The target is YtfJ, an uncharacterized protein of Escherichia coli: HQFETGQRVPPIGITDRGELVLDKDQFSYKTWNSAQLVGKVRVLQHIAGRTSAKEKNATLIEAIKSAKLPHDRYQTTTIVNTDDAIPGSGMFVRSSLESNKKLYPWSQFIVDSNGVALGAWQLDEESSAVVVLDKDGRVQWAKDGALTPEEVQQVMDLLQKLLK

The starting binder is a nanobody: QVQLVESGGGLVQAGGSLRLSCAASGSGSSLFFTGWYRQAPGKQRELVAAIFSTGRIVYADSVKGRFTISRGNAKNTVYLQMNSLSVEDTAVYYCAATTDDFWFSIKEPEKIAYWGQGTQVTVSS

Backbone model:
Amino acid sequence: HQFETGQRVPPIGITDRGELVLDKDQFSYKTWNSAQLVGKVRVLQHIAGRTSAKEKNATLIEAIKSAKLPHDRYQTTTIVNTDDAIPGSGMFVRSSLESNKKLYPWSQFIVDSNGVALGAWQLDEESSAVVVLDKDGRVQWAKDGALTPEEVQQVMDLLQKLLK
Amino acid sequence: QVQLVESGGGLVQAGGSLRLSCAASGSGSSLFFTGWYRQAPGKQRELVAAIFSTGRIVYADSVKGRFTISRGNAKNTVYLQMNSLSVEDTAVYYCAATTDDFWFSIKEPEKIAYWGQGTQVTVSS
């Protein structure tokens, strides 16, 4: 991966499809770019649009949900690479993301149909990457792959420190 | 701990109609996804139709225009209206559901948490 501690992520823009927006039960997409990763402490997750990739870091995501972090200072951002989805599943992945956005409207979901982030950040295909960003959008911790239980604890401790 | 009970299967002549029902019970009043799959002898289980918690509906191409999925009221019941049935629709039909918001793909039936026991649909020529 191309994440360096103390730096912002390498800049990218995603237009096909961009950020999933929910406004009064209507879903739409808007252009998104990585400059928008400032303002809150953040876990940035990049995943292939398949359940096996999502499962790689499900333990971390459940820990974050259970911690009930403050939405005004914390946000989870998930970039889903639908170019790396199971063939023929793209509409189903997008329908699943709509249901997630309705359930977690404070979370940010980005649909990347062309693998822009995968290429620019040199991430593994069919996998999951996790990046912790401070409120200035600077990398504090990164891994491309499944976190061990010890690494999940390290990330949770780091999030609490950054939110103090 | 979701339980799914299908009903409405049976024998029908080609060109006929059947209505399947799937009643969900257990903890959790909201299902992230509910759908119908079918399995013909010697074939893999395949998606027929599904409805997401948002109300978005998806159909397999082979049934689009002939089958209609809908959601009932407070009983957490999902219906599949099957019209213009043909011999190719003969299969065991399974209700499937998940409450897990981490599930991304309906084409991964091995990842679905809850299944009914199935109901046989047989279409005679």
């Amino acid at each position: 991966h191309q994440f360096e501690t103390g730096q912002r992520v390498p800049p990218i823009g995603i237009t096909d499809r961009g950020e999933l927006v929910l406004d009064k039960d209507q879903f739409s997409y808007k252009t998104w770019n990585s400059a928008q990763l400032v303002g809150k402490v953040r876990v940035l997750q990049h995943i292939a649009g398949r359940t096996s990739a999502k499962e790689k870091n499900a333990t971390l995501i459940e820990a974050i949900k259970s911690a009930k972090l403050p939405h005004d200072r914390y946000q989870t951002t998930t970039i889903v690479n639908t170019d790396d989805a199971i063939p023929g599943s793209g509409m189903f992945v997008r329908s699943s993301l709509e249901s997630n956005k309705k359930l977690y409207p404070w979370s940010q979901f980005i649909v990347d149909s062309n693998g822009v982030a995968l290429g620019a950040w040199q991430l593994d295909e069919e996998s999951s990457a996790v990046v912790v960003l401070d409120k200035d959008g600077r990398v504090q911790w990164a891994k491309d792959g499944a976190l061990t239980p010890e690494e999940v604890q390290q990330v949770m401790d780091l999030l609490q420190k950054l939110l103090k | 701990q979701v339980q799914l009970v299908e009903s409405g299967g049976g024998l029908v002549q080609a060109g006929g109609s059947l209505r399947l029902s799937c009643a969900a019970s257990g903890s959790g009043s909201s299902l992230f996804f509910t759908g119908w799959y079918r399995q013909a002898p010697g074939k893999q289980r395949e998606l027929v139709a599904a409805i997401f918690s948002t109300g978005r509906i998806v159909y397999a191409d082979s049934v689009k225009g002939r089958f209609t999925i809908s959601r009932g009221n407070a009983k957490n019941t999902v219906y599949l209206q099957m019209n213009s049935l043909s011999v190719e629709d003969t299969a065991v039909y399974y209700c499937a559901a998940t409450t897990d918001d981490f599930w991304f793909s309906i084409k991964e039936p091995e990842k679905i948490a809850y299944w009914g026991q199935g109901t046989q649909v047989t279409v005679s020529s």

The site is largely helical. Target F92 offers an aromatic surface, S95, S96 and S99 a polar stretch, and K54, E55, K65 and E98 charged partners. Each chain is numbered sequentially, without an antibody numbering scheme. All structures and binding changes here are computed rather than measured. Each round mutates the baseline, the best design so far.

Round 1 tests W103P+K111F in CDR3. Binder W103 makes a backbone hydrogen bond to target S96, while K111 rests against target T51 and forms a salt bridge with E55. There is reason to expect that the pair makes binding far weaker. No reliable pose emerges, so the lost salt bridge is only a possible cause.

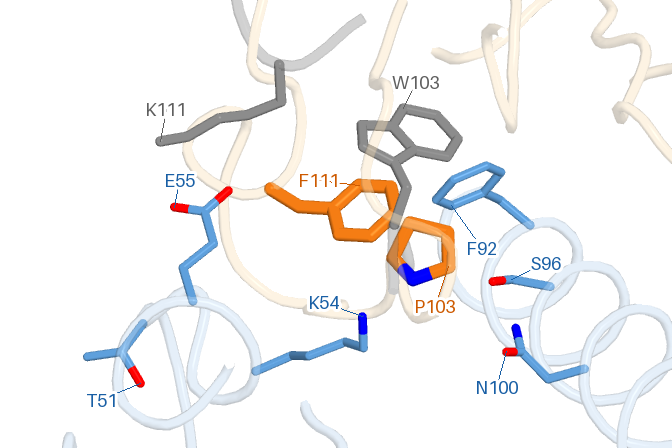
W103P+K111F near target T51, E55 and S96, with old side chains in gray, new ones in orange and target residues in blue. Dashes in these pictures mark polar contacts in a single prediction; the text follows the consensus of the predictions, so the two can differ.

Round 2 tests G28A+S53R. Binder G28, in CDR1, has no consistent contact, while S53, in CDR2, hydrogen-bonds to target S99. The model expects binding to fall. It cannot place the variant with confidence, but arginine may be too bulky for the serine's position.

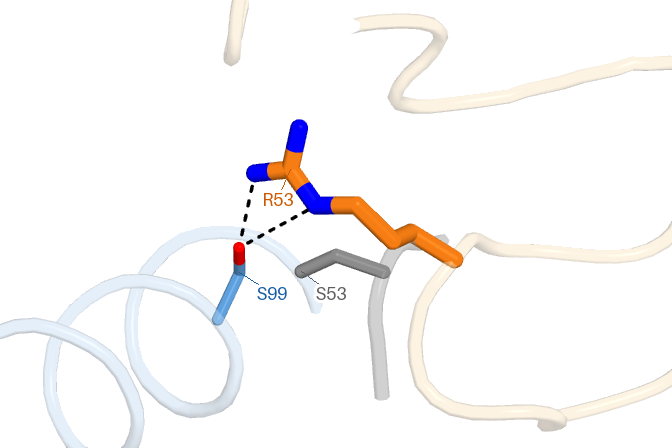
S53R beside target S99.

Round 3 tests V58L+D101M. Binder V58 leans on target F92. Binder D101 pairs with target K65, makes a backbone hydrogen bond to K54, touches Y104 and lies near the like-charged E62. Modeling suggests that the mutations greatly loosen binding. The pose is uncertain; crowding at position 58 and loss of the salt bridge are both plausible causes.

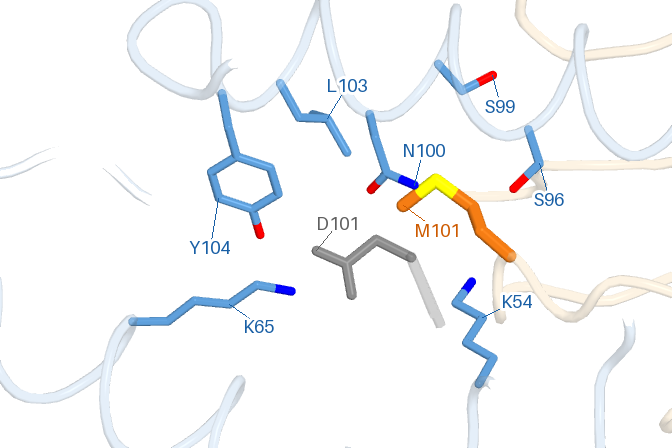
D101M with target K54, K65 and Y104.

Round 4, D101T+F104M, replaces the same aspartate along with binder F104, which lies against target I47, R50 and K54. This variant is predicted to bind far worse, and the starting design remains the baseline. Without a dependable pose, we can only suspect that the charge, the aromatic ring or both are missed.

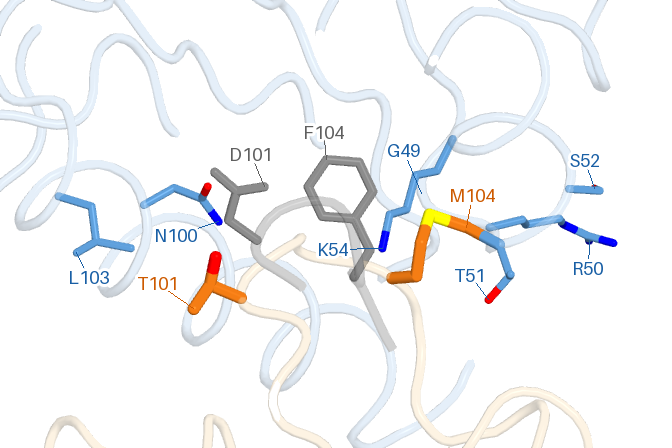
D101T+F104M with target R50, K54 and N100.

Round 5 tests V58A+W103P+K107V. Binder V58 and K107 both touch target F92, K107 also meets target S89, and W103 has its backbone bond to target S96. The variant is expected to rank far above the baseline as a binder, and all three mutations are kept.

Binder A58 still touches target F92, P103 meets target L97, and V107 covers target S89, F92 and V93. Binder A50 also reaches F92, and T54 gains a hydrogen bond to target S99. Compact nonpolar side chains may let the binder settle closer to this helix. No single mutation can be credited, but the contrast with round 1 shows that W103P cannot be judged apart from its companions.

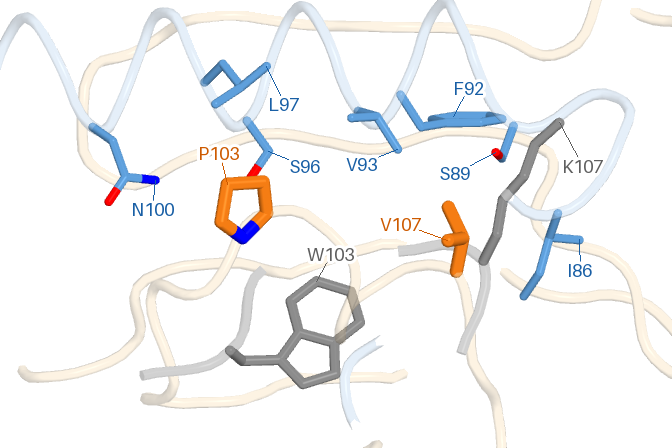
W103P+K107V with target S89, F92, V93 and L97, the old binder superposed on the new pose.

Round 6 tests I57T+S105V. Binder I57, in CDR2, only grazes target S95, and S105, in CDR3, makes a backbone hydrogen bond to target T51. There is reason to expect stronger binding, so both join the baseline. Binder T57 remains peripheral, while V105 packs against target T51. Valine may suit that threonine's methyl group, though its contribution is not isolated.

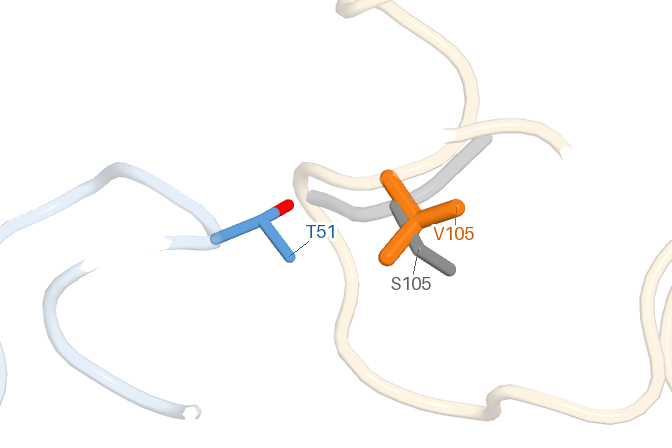
S105V beside target T51.

Round 7 tests I106R+K111F in CDR3. Binder I106 contacts target F92, and K111 still engages target T51 and E55. The model expects binding to fall. The pose shifts, with R106 hydrogen-bonding to the backbone of target G49 and T51, and F111 lying on target S52 and A53. These contacts apparently fail to repay the lost packing and salt bridge.

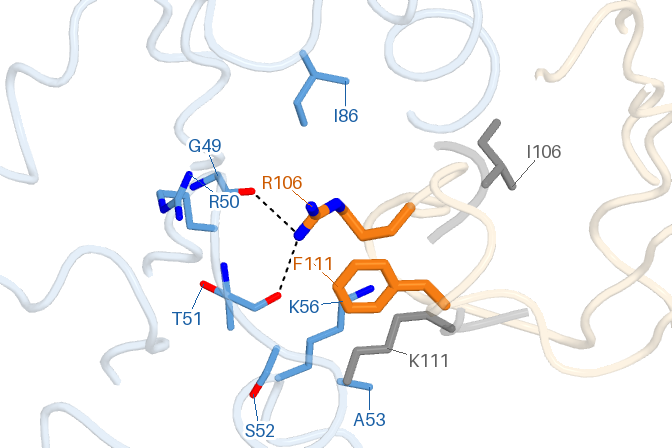
I106R+K111F with target G49, T51, S52 and A53, the old binder superposed on the new pose.

Round 8 tests D101P+I106V+K111N. Binder D101 now bridges to target K65 and hydrogen-bonds to target N100 and Y104; I106 touches target F92, and K111 pairs with target E55. The modeled complex suggests looser binding. P101 retains just the backbone bond to target N100, V106 stays on F92, and N111 moves to target A53 and K56. Binder D100 also loses its salt bridge to target K54, so depleted charge pairing is a likely cost.

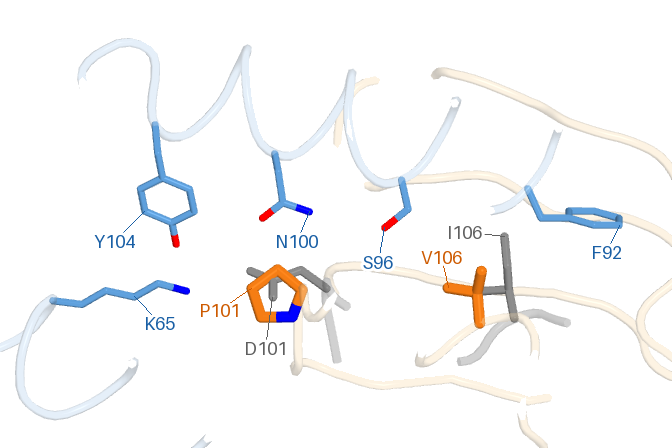
D101P+I106V with target K65, F92, N100 and Y104.

Round 9 tests T54R+R56E+P103L. In CDR2, binder T54 hydrogen-bonds to target S99 and touches K102 and L103, while R56 meets target F27 and pairs with E98. Binder P103 touches target L97. The variant is predicted to bind worse than the baseline.

R54 keeps the packing but loses the hydrogen bond. E56 bonds to target S99 and K102, and binder L103 extends to target I47 and N100. Placing a glutamate against target E98 may offset these gains, although the contacts do not settle the cause.

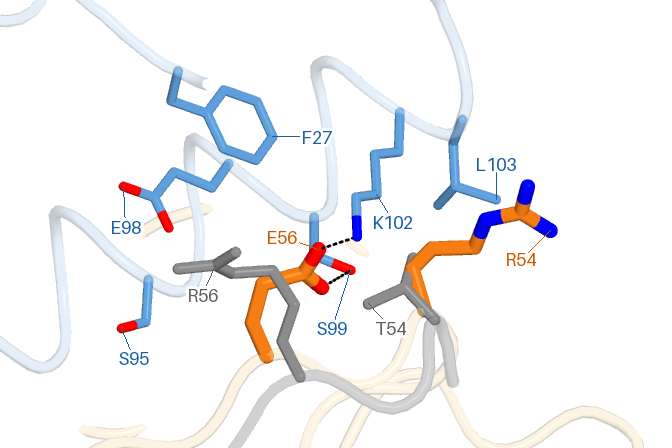
T54R+R56E with target F27, E98, S99 and K102.

Round 10 tests F102G+P103W+V105S, the latter two restoring starting residues. Binder F102 contacts target I47, R50, T51 and K54, while P103 and V105 touch target L97 and T51, respectively. The variant is expected to rank alongside the baseline as a binder, and is not adopted.

G102 and S105 make backbone hydrogen bonds to target S96 and T51. W103 reaches a largely hydrophobic patch that includes target I47, V80, L97 and F109. The tryptophan seems to compensate for the missing phenylalanine.

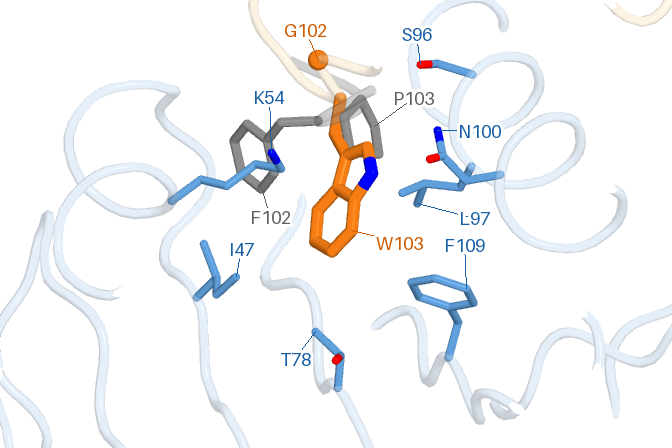
F102G+P103W with target I47, T78, L97 and F109.

Round 11, F102Q+I106F, replaces that same phenylalanine and the isoleucine resting on target F92. There is reason to expect that this makes binding weaker. Q102 touches only target A58, whereas F106 spreads over target F92, V93 and S96. A ring added there evidently does not make up for the one removed near target I47.

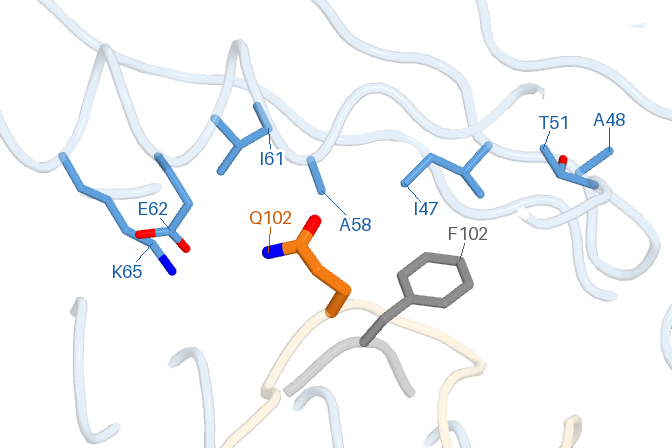
F102Q with target I47, T51, A58 and I61.

Round 12 tests F102G+V107G, removing the binder ring beside target I47 and the valine side chain against target S89 and V93. The model expects binding to fall slightly. G102 merely brushes target K54, and G107 target I86 and S89. Binder D101 and P103 form new contacts with K54, so rearrangement of the loop may soften the loss.

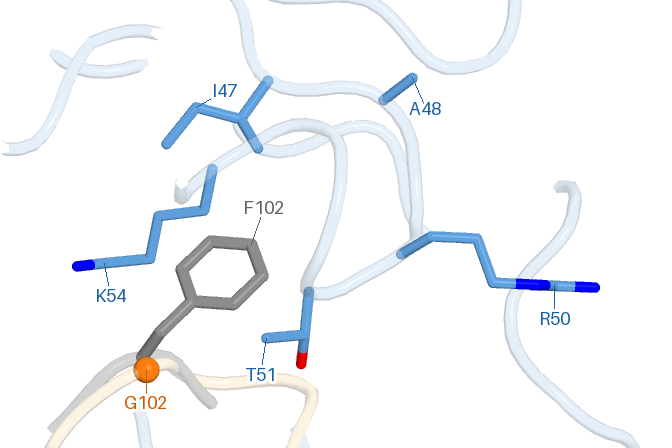
F102G with target I47, R50, T51 and K54.

Round 13 tests I106T+K111F on the baseline from round 6, where binder I106 lies on target F92 and K111 engages target T51 and E55. The modeled complex suggests tighter binding, and both mutations are carried forward.

Both new residues touch target T51, and T106 hydrogen-bonds to target K54. Binder D101 switches its salt bridge from target K65 to K54, and F102 reaches target I61. Round 7 differs only in having arginine at 106, so threonine is the preferred partner for F111. A small, neutral hydroxyl side chain plausibly fits beside K54 better than a long, positive one.

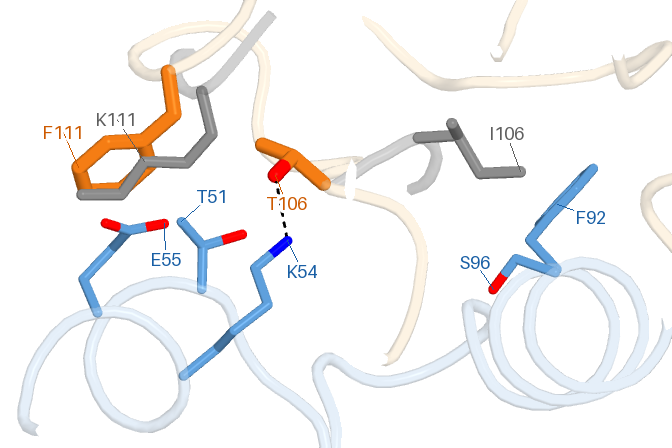
I106T+K111F with target T51, K54, E55 and F92.

Round 14 tests A58K+E108L. Binder A58 sits against target F92, while E108, in CDR3, hydrogen-bonds to the side chain and backbone of target T51 and touches I86. The variant is predicted to bind far worse and is set aside. No trustworthy pose is found. Leucine cannot make those side-chain hydrogen bonds, and lysine may crowd F92; either could be responsible.

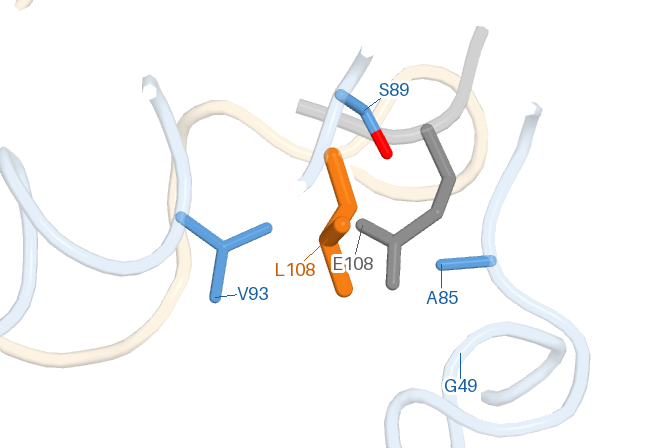
E108L with target G49, A85, S89 and V93, the old binder superposed on the new pose.

The best design is therefore that of round 13, predicted to bind far better than the start, with a confidently modeled interface. It carries I57T+V58A+W103P+S105V+I106T+K107V+K111F.

Its sequence is: QVQLVESGGGLVQAGGSLRLSCAASGSGSSLFFTGWYRQAPGKQRELVAAIFSTGRTAYADSVKGRFTISRGNAKNTVYLQMNSLSVEDTAVYYCAATTDDFPFVTVEPEFIAYWGQGTQVTVSS

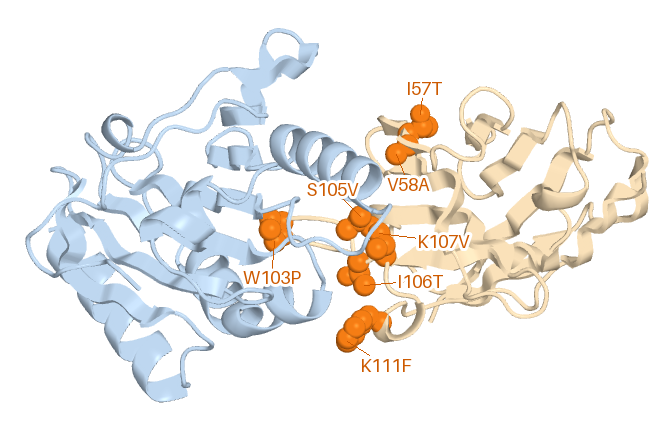
The final complex, with the target in pale blue, the binder in pale orange and side chains that differ from the start as orange spheres.

Against YtfJ, the predictions favor a CDR3 with a nonpolar core that includes aromatic rings. Binder F102 covers target I61, Y104 and F109; P103 meets target I47 and T78; and F104 lies against target I47, V80, V93 and L97. Target F92 is best surrounded by aliphatic side chains, here binder L47, A50, A58 and V105. Beside target T51, the favored pairing is threonine at binder position 106 with phenylalanine at 111.

The predictions also favor keeping the polar anchors: binder T54 to target S99, R56 to target E98, D101 to target K54 and E108 to target T51. They disfavor bulk at binder positions 53 and 58, arginine at 106, replacing those anchors, and removing a CDR3 ring without a substitute on the same patch. Because the mutations come in groups, most of these preferences describe combinations, and a mutation from a poorly ranked variant can still belong in a better one.